Biochemist: The target is the DUF5678 domain-containing protein from Lightbulbvirus: MKVYLSRYSNKDTYIKGFPDKKEVVVSMGEAVKLAREKIAETRGTTTFVGFKIHDLDENLKHSLPSY

The starting antibody Fv, with heavy (HC) and light (LC) chains each numbered sequentially, is: VH: QVQLVQSGAEVKKPGASVKVSCKAFGYTFTSYLIHWVRQAPGQGLEWVGWIYPGSGDTNYAQKFQGRVTMTRDTSISTAYMELSRLRSDDTAVYYCARSRQVAWYFDIWGQGTMVTVSS VL: DIQMTQSPSSVSASVGDRVTIACRASESLVFSLNWYQQRPGKAPQLLIYAADDLHSGVPSRFSGSGSGTDFTLTINSLQPEDFATYYCQQDYAYPLTFGGGTKLEIK

The predicted pose of the binder on its target:
Amino acid sequence: MKVYLSRYSNKDTYIKGFPDKKEVVVSMGEAVKLAREKIAETRGTTTFVGFKIHDLDENLKHSLPSY
Amino acid sequence: QVQLVQSGAEVKKPGASVKVSCKAFGYTFTSYLIHWVRQAPGQGLEWVGWIYPGSGDTNYAQKFQGRVTMTRDTSISTAYMELSRLRSDDTAVYYCARSRQVAWYFDIWGQGTMVTVSS
Amino acid sequence: DIQMTQSPSSVSASVGDRVTIACRASESLVFSLNWYQQRPGKAPQLLIYAADDLHSGVPSRFSGSGSGTDFTLTINSLQPEDFATYYCQQDYAYPLTFGGGTKLEIK
């Protein structure tokens, strides 16, 4: 089932819910995998990246806040 | 039932400003983005930006940064777009349209406001 | 900015025909593409979101397909009310951008 994978470039917009990019991804599993990969790429940097995953009715299903 | 109703046509001279209103009916005004999209005569569609009425946060296309201001009055469920330093190529129909915060397809559109800029 | 290219710019067809309209993006959208219909003198109306999801109340003769950079709108069994201009629009990233439009005319 398709889901929305929303990308956030800073904590303020992450809290407020204003993503800077939005993907439609074919499954929840693939969306979680993509989010975890992107978060891992920022390890050891000062770059914030966060993700929220919604179904197509916009129900929040998952959040991956970075430290 | 759900609708967006815009203010009437405007005729302006170059260098002036215009302010277009967009009144929302039939839904929770503060829970959806309001976008502005324009269409020059005989041309396609161009995104100007959005406002989130719940907070007043905005996002403008870089092309309009510095010339556009989007505001709202939540007490009357009305969004506004002001475009300054008008020039003839700003002549267009200006639409307001609604989207959700995380999916930016426009499911409800206003009827459009013609803005004509001529010397 | 993501450039959206529609083809053809216009098409002539008869009632009952099947029509396809193409939209190409300058970078991958995955499925973040929407379709609109605009009748003369009217605001655009949403047909399809997320590449292939039909908006509520839109007739089933409309369908969307594609992913990545190449997308198609198909109208099966064209009706008189379908003569309009059609726009694709990406909602992957800001600024939101539209295709140049495809005008569908009666033959």

All structures and effects on binding discussed here are computed rather than measured.

What happens with HC D57V and LC S32N together?

Structural biologist: Predicted binding is far weaker. HC V57 still rests against target F18 but loses the aspartate's salt bridge to target K16. LC N32 keeps a hydrogen bond to the target K22 backbone and reaches target E23 and V24, but gives up serine's bond to the lysine side chain. Either loss could be responsible.

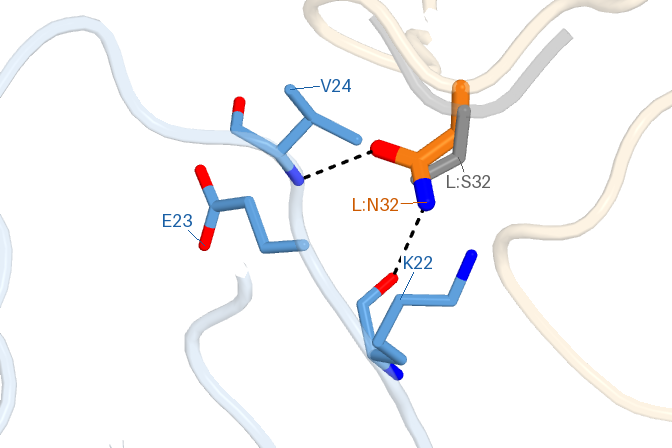
LC S32N near target K22, E23 and V24, with the old side chain gray, the new one orange and target residues blue. Only one of the repeated predictions is pictured each time, with dashes for its possible hydrogen bonds; the text follows the consensus of the predictions, so the two can differ.

Biochemist: Back on the starting design, what about LC D91W?

Structural biologist: That is predicted to be damaging. Tryptophan lies against target Y4, K22 and V24, but the salt bridge to K22 disappears, as does the one between HC D57 and target K16. Added bulk seems a poor substitute for pairing the lysine's charge.

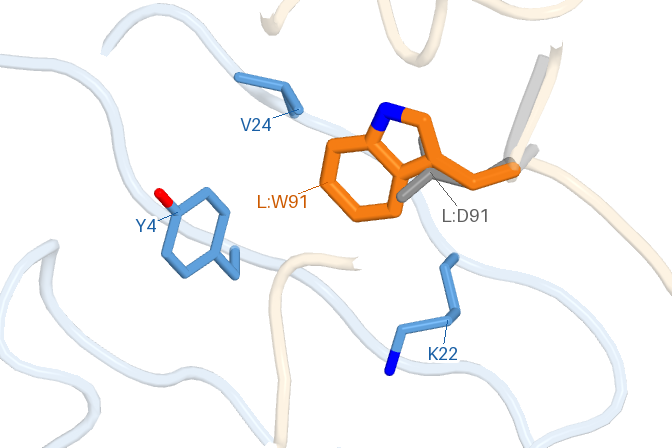
LC D91W beside target Y4, K22 and V24.

Biochemist: How does HC R100N in CDR-H3 fare?

Structural biologist: Predicted binding is weaker. A salt bridge with target E58 becomes a neutral hydrogen bond, and HC V102 loses touch with target P19. The cost could lie in the charge or in how the loop sits.

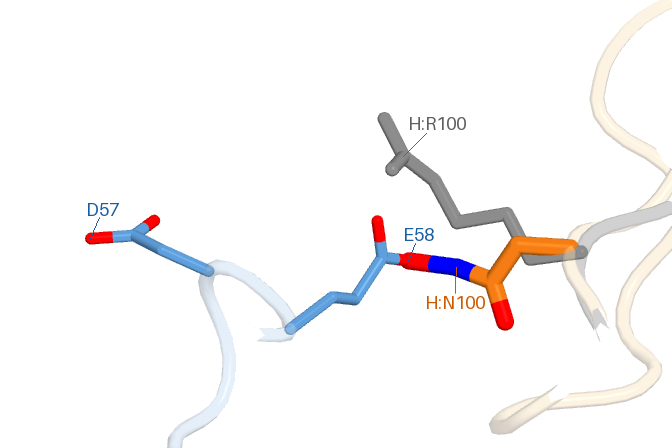
HC R100N with target D57 and E58.

Biochemist: And HC A103L, further along that loop?

Structural biologist: It is predicted to be damaging. Leucine keeps alanine's contact with target Y4 and adds target E58, so the contacts alone don't explain the result.

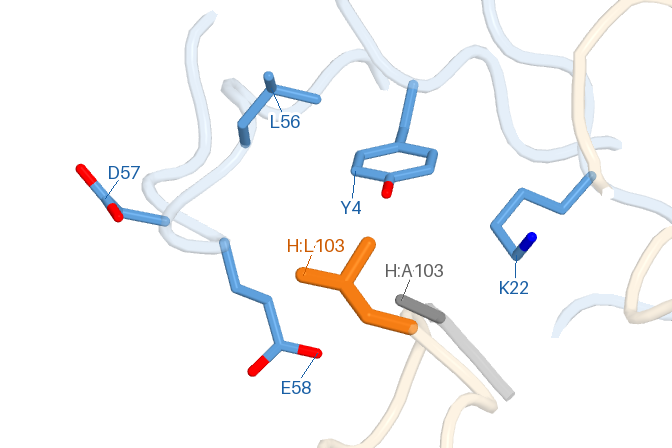
HC A103L among target Y4, K22, L56, D57 and E58.

Biochemist: What comes of HC W104S/Y105V with LC D52Y/D53Y?

Structural biologist: This variant has weaker predicted binding than the start. HC W104 spans target P19, K21 and K22, whereas serine only hydrogen-bonds to K22, and HC V105 loses a faint contact with target Y4. In CDR-L2, the salt bridges to target K2 vanish, though LC Y53 reaches target L56. The effects of lost packing and lost charge can't be separated.

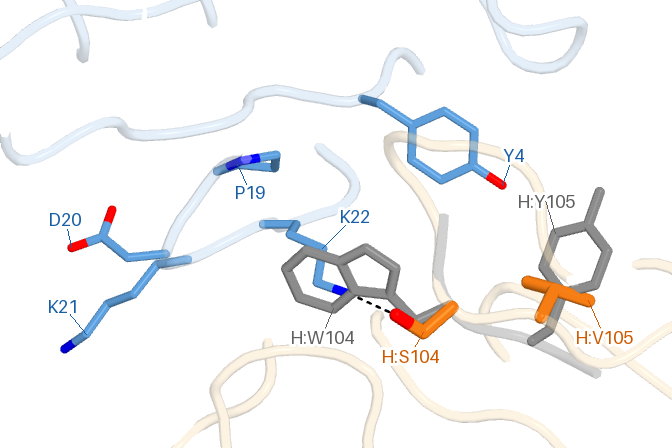
HC W104S/Y105V with target Y4, P19, K21 and K22.

Biochemist: What about HC W50I/D57Y/V102M/W104E?

Structural biologist: The combination is predicted to be damaging. HC E104 forms a salt bridge with target K22, and HC M102 reaches target Y4. However, HC I50 no longer meets target F18, HC Y57 lacks the salt bridge to target K16, and HC Q101 releases the target backbone at K16 and G17. The new contacts apparently don't repay the losses.

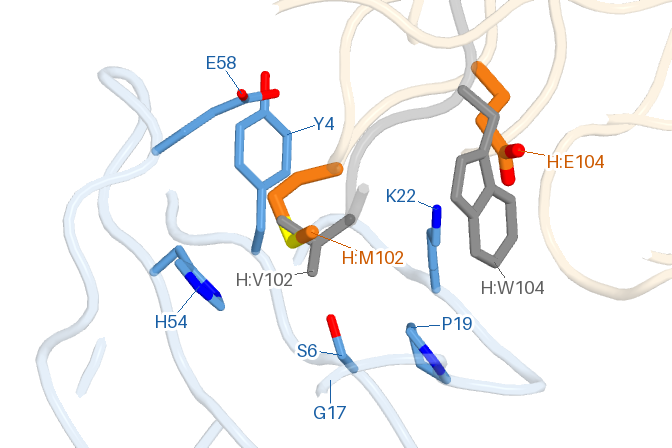
HC V102M/W104E with target Y4, P19, K22, H54 and E58.

Biochemist: What does HC L33V do in CDR-H1?

Structural biologist: It is predicted to be tolerated, with little change. Leucine only grazes target F18 and valine makes no lasting contact, so that touch seems dispensable. The start remains the best design so far.

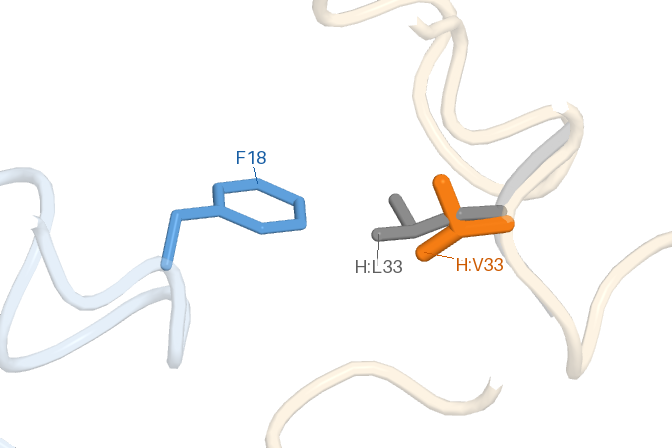
HC L33V near target F18.

Biochemist: And HC Y52F in CDR-H2?

Structural biologist: Predicted binding is about the same, and tyrosine stays. Either ring sits against target F18, suggesting that the hydroxyl adds little.

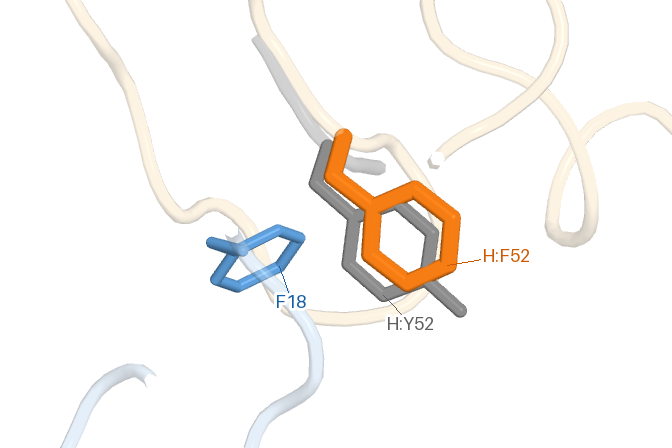
HC Y52F beside target F18.

Biochemist: How about HC Y52V/Q101Y with LC D91L/Y92G?

Structural biologist: Predicted binding is much weaker. The original HC residues touch target F18, with HC Q101 also bonding to the nearby backbone, while the LC pair holds target K22 by side chain and backbone. Disturbing both patches may be too much, but the variant can't be placed reliably on the target, so its contacts are unknown.

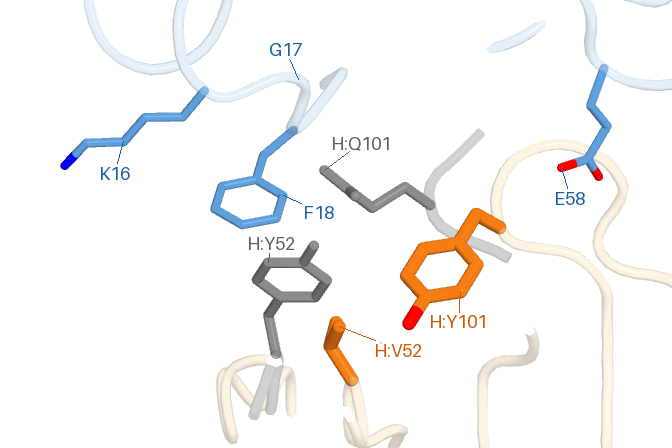
HC Y52V/Q101Y with target K16, G17, F18 and E58.

Biochemist: What happens with HC L33Y/A103P and LC F31R/H55Q?

Structural biologist: Together they are predicted to be damaging. HC Y33 meets target F18 and HC P103 adds target E58, but HC Q101 loses its hold on target K16 and F18. LC R31 keeps target V24 while dropping V26, and LC position 55 stays out of contact. Proline might distort CDR-H3, though no mutation is isolated here.

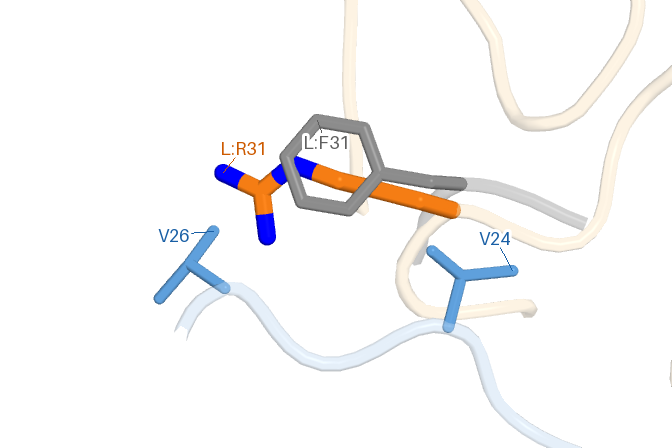
LC F31R with target V24 and V26.

Biochemist: Suppose LC F31R is paired with HC V102I, again on the starting design?

Structural biologist: Predicted binding is stronger, making this the best design so far. Isoleucine retains valine's contacts with target P19, H54 and E58, adds target Y4, and hydrogen-bonds to E58 through its own backbone. LC R31 again touches target V24 without V26. This variant alone can't say which mutation helps.

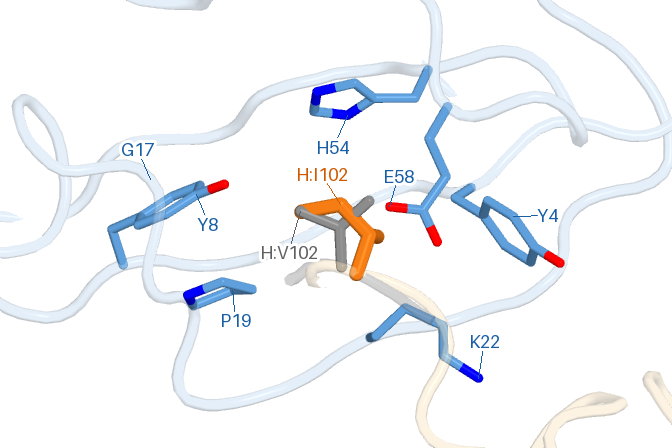
HC V102I among target Y4, P19, H54 and E58.

Biochemist: What if HC I102V follows, leaving LC R31 in place?

Structural biologist: The reversal is predicted to be tolerated, with no clear change. Valine gives up the contact with target Y4 and the backbone bond to target E58 at no evident cost. That points to LC F31R as the source of the earlier gain, although its contacts don't show why. The best design so far keeps HC I102.

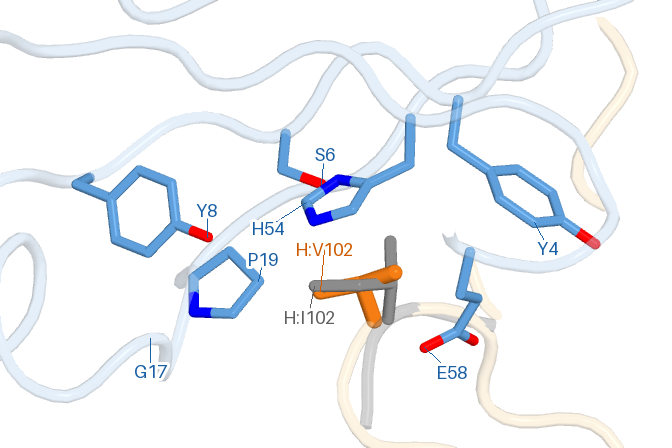
HC I102V among target Y4, P19, H54 and E58.

Biochemist: How does LC D53V do on that design?

Structural biologist: It is predicted to be advantageous and is carried forward. The contacts offer no clear reason: a salt bridge to target K2 gives way to a glancing touch on target L56, and LC R31 now sits near the similarly charged K2. Exposed salt bridges often contribute little because water competes for the charges, which may apply here.

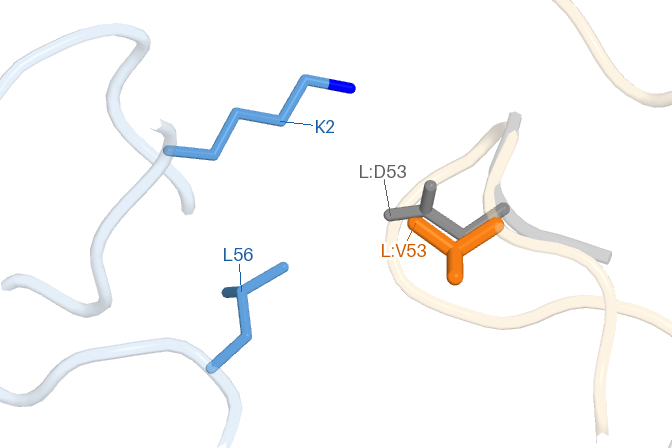
LC D53V with target K2 and L56.

Biochemist: And HC R100K?

Structural biologist: Predicted binding hardly moves, so arginine stays. In this background it lies along target E58 and hydrogen-bonds to the target D57 backbone. Lysine keeps only the packing, so that bond appears unimportant.

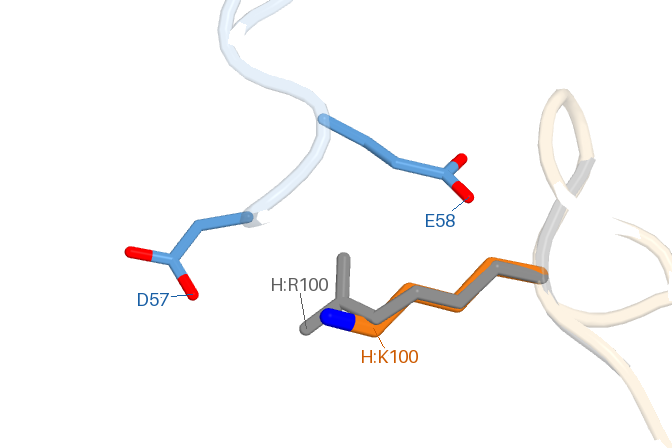
HC R100K beside target D57 and E58.

Biochemist: What about HC S31D/I102V with LC L33A/A93E?

Structural biologist: This set is predicted to be advantageous and becomes the best design so far. In CDR-L3, LC A93 merely touches target K21, whereas glutamate forms a salt bridge with it. LC R31 gains a hydrogen bond to the target V24 backbone and is no longer close to target K2. HC V102 keeps target Y4, H54 and E58 but loses P19, while HC position 31 and LC position 33 make no stable contact before or after. The new charge pair is a plausible cause, but it isn't isolated.

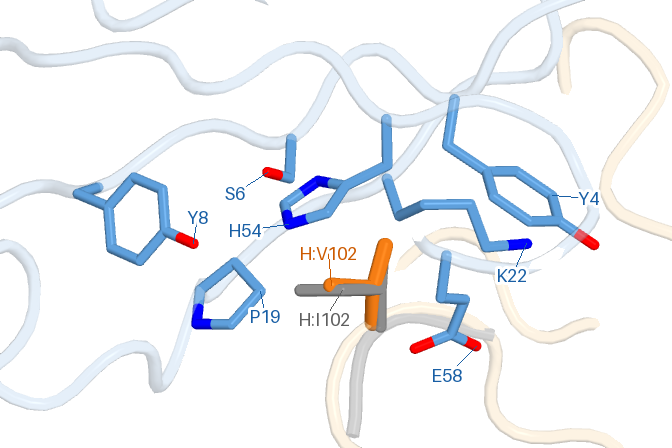
HC I102V with target Y4, P19, K22, H54 and E58.

Biochemist: From there, what does HC Y52K do?

Structural biologist: It weakens predicted binding. Lysine still touches target F18, but HC D57 loses its salt bridge to target K16, and HC Q101 its bonds to the target K16 and G17 backbone. Since phenylalanine is tolerated here, a ring may help organize this patch, or a positive charge may be unwelcome near target K16.

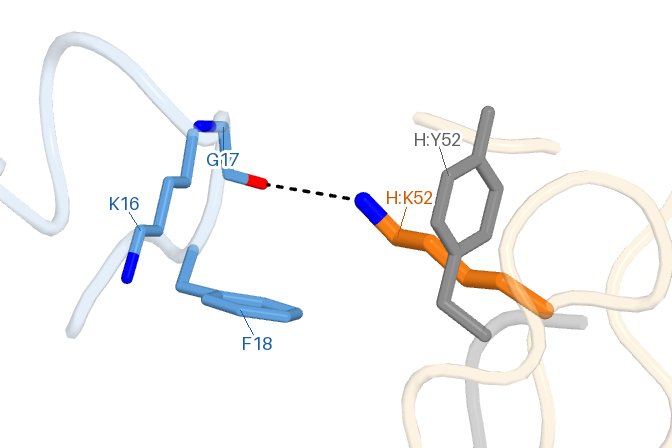
HC Y52K with target K16, G17 and F18.

Biochemist: And HC R100T?

Structural biologist: Threonine is predicted to be tolerated, without a gain, and isn't kept. It touches and hydrogen-bonds to target E58, replacing arginine's bond to target D57, while the HC V102 and A103 backbones lose their bonds to E58. Positive charge therefore seems unnecessary here. The cost of asparagine may reflect that particular side chain or the earlier background, where arginine forms a salt bridge.

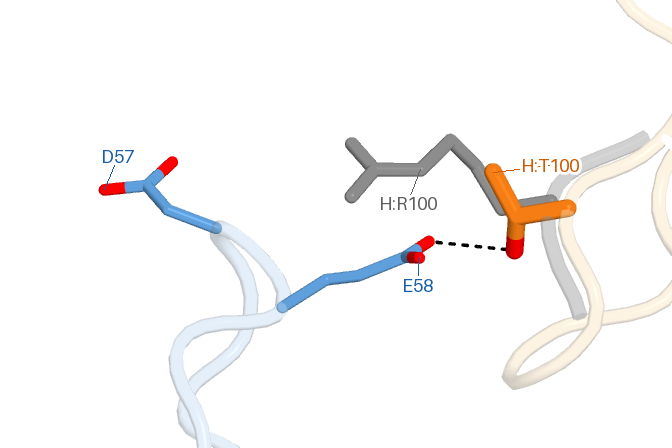
HC R100T beside target D57 and E58.

Biochemist: Which design is best overall?

Structural biologist: The one carrying HC S31D and LC F31R/L33A/D53V/A93E, with HC position 102 back at valine. Its predicted binding is far stronger than the start's, and its interface is modelled with confidence. The sequence is: VH: QVQLVQSGAEVKKPGASVKVSCKAFGYTFTDYLIHWVRQAPGQGLEWVGWIYPGSGDTNYAQKFQGRVTMTRDTSISTAYMELSRLRSDDTAVYYCARSRQVAWYFDIWGQGTMVTVSS VL: DIQMTQSPSSVSASVGDRVTIACRASESLVRSANWYQQRPGKAPQLLIYAADVLHSGVPSRFSGSGSGTDFTLTINSLQPEDFATYYCQQDYEYPLTFGGGTKLEIK

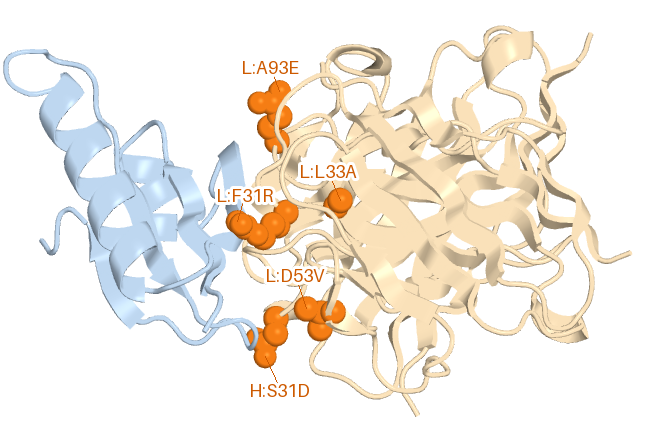
The whole final complex, with the target pale blue, the binder pale orange and side chains that differ from the start as orange spheres.

Biochemist: So what does this target want from a binder?

Structural biologist: The predictions favor acidic side chains facing its lysines: HC D57 for target K16, LC D91 for target K22, LC E93 for target K21 and LC D52 for target K2. Of these, only LC D91 is probed by a single mutation. Not every charge pair pays, since valine is favored over aspartate at LC position 53.

They also favor aromatic packing, with HC W50 and tyrosine or phenylalanine at HC position 52 against target F18, and HC W104 across target P19, K21 and K22. HC Q101 and LC R31, S32 and Y92 supply hydrogen bonds to the target backbone. Near target Y4 and E58, valine or isoleucine suits HC position 102 and alanine suits 103, while HC position 100 accepts arginine, lysine or threonine.

The predictions disfavor tryptophan at LC position 91 and, on HC, lysine at 52, asparagine at 100 and leucine at 103, along with combinations that strip contacts from around target K16, F18 and K22.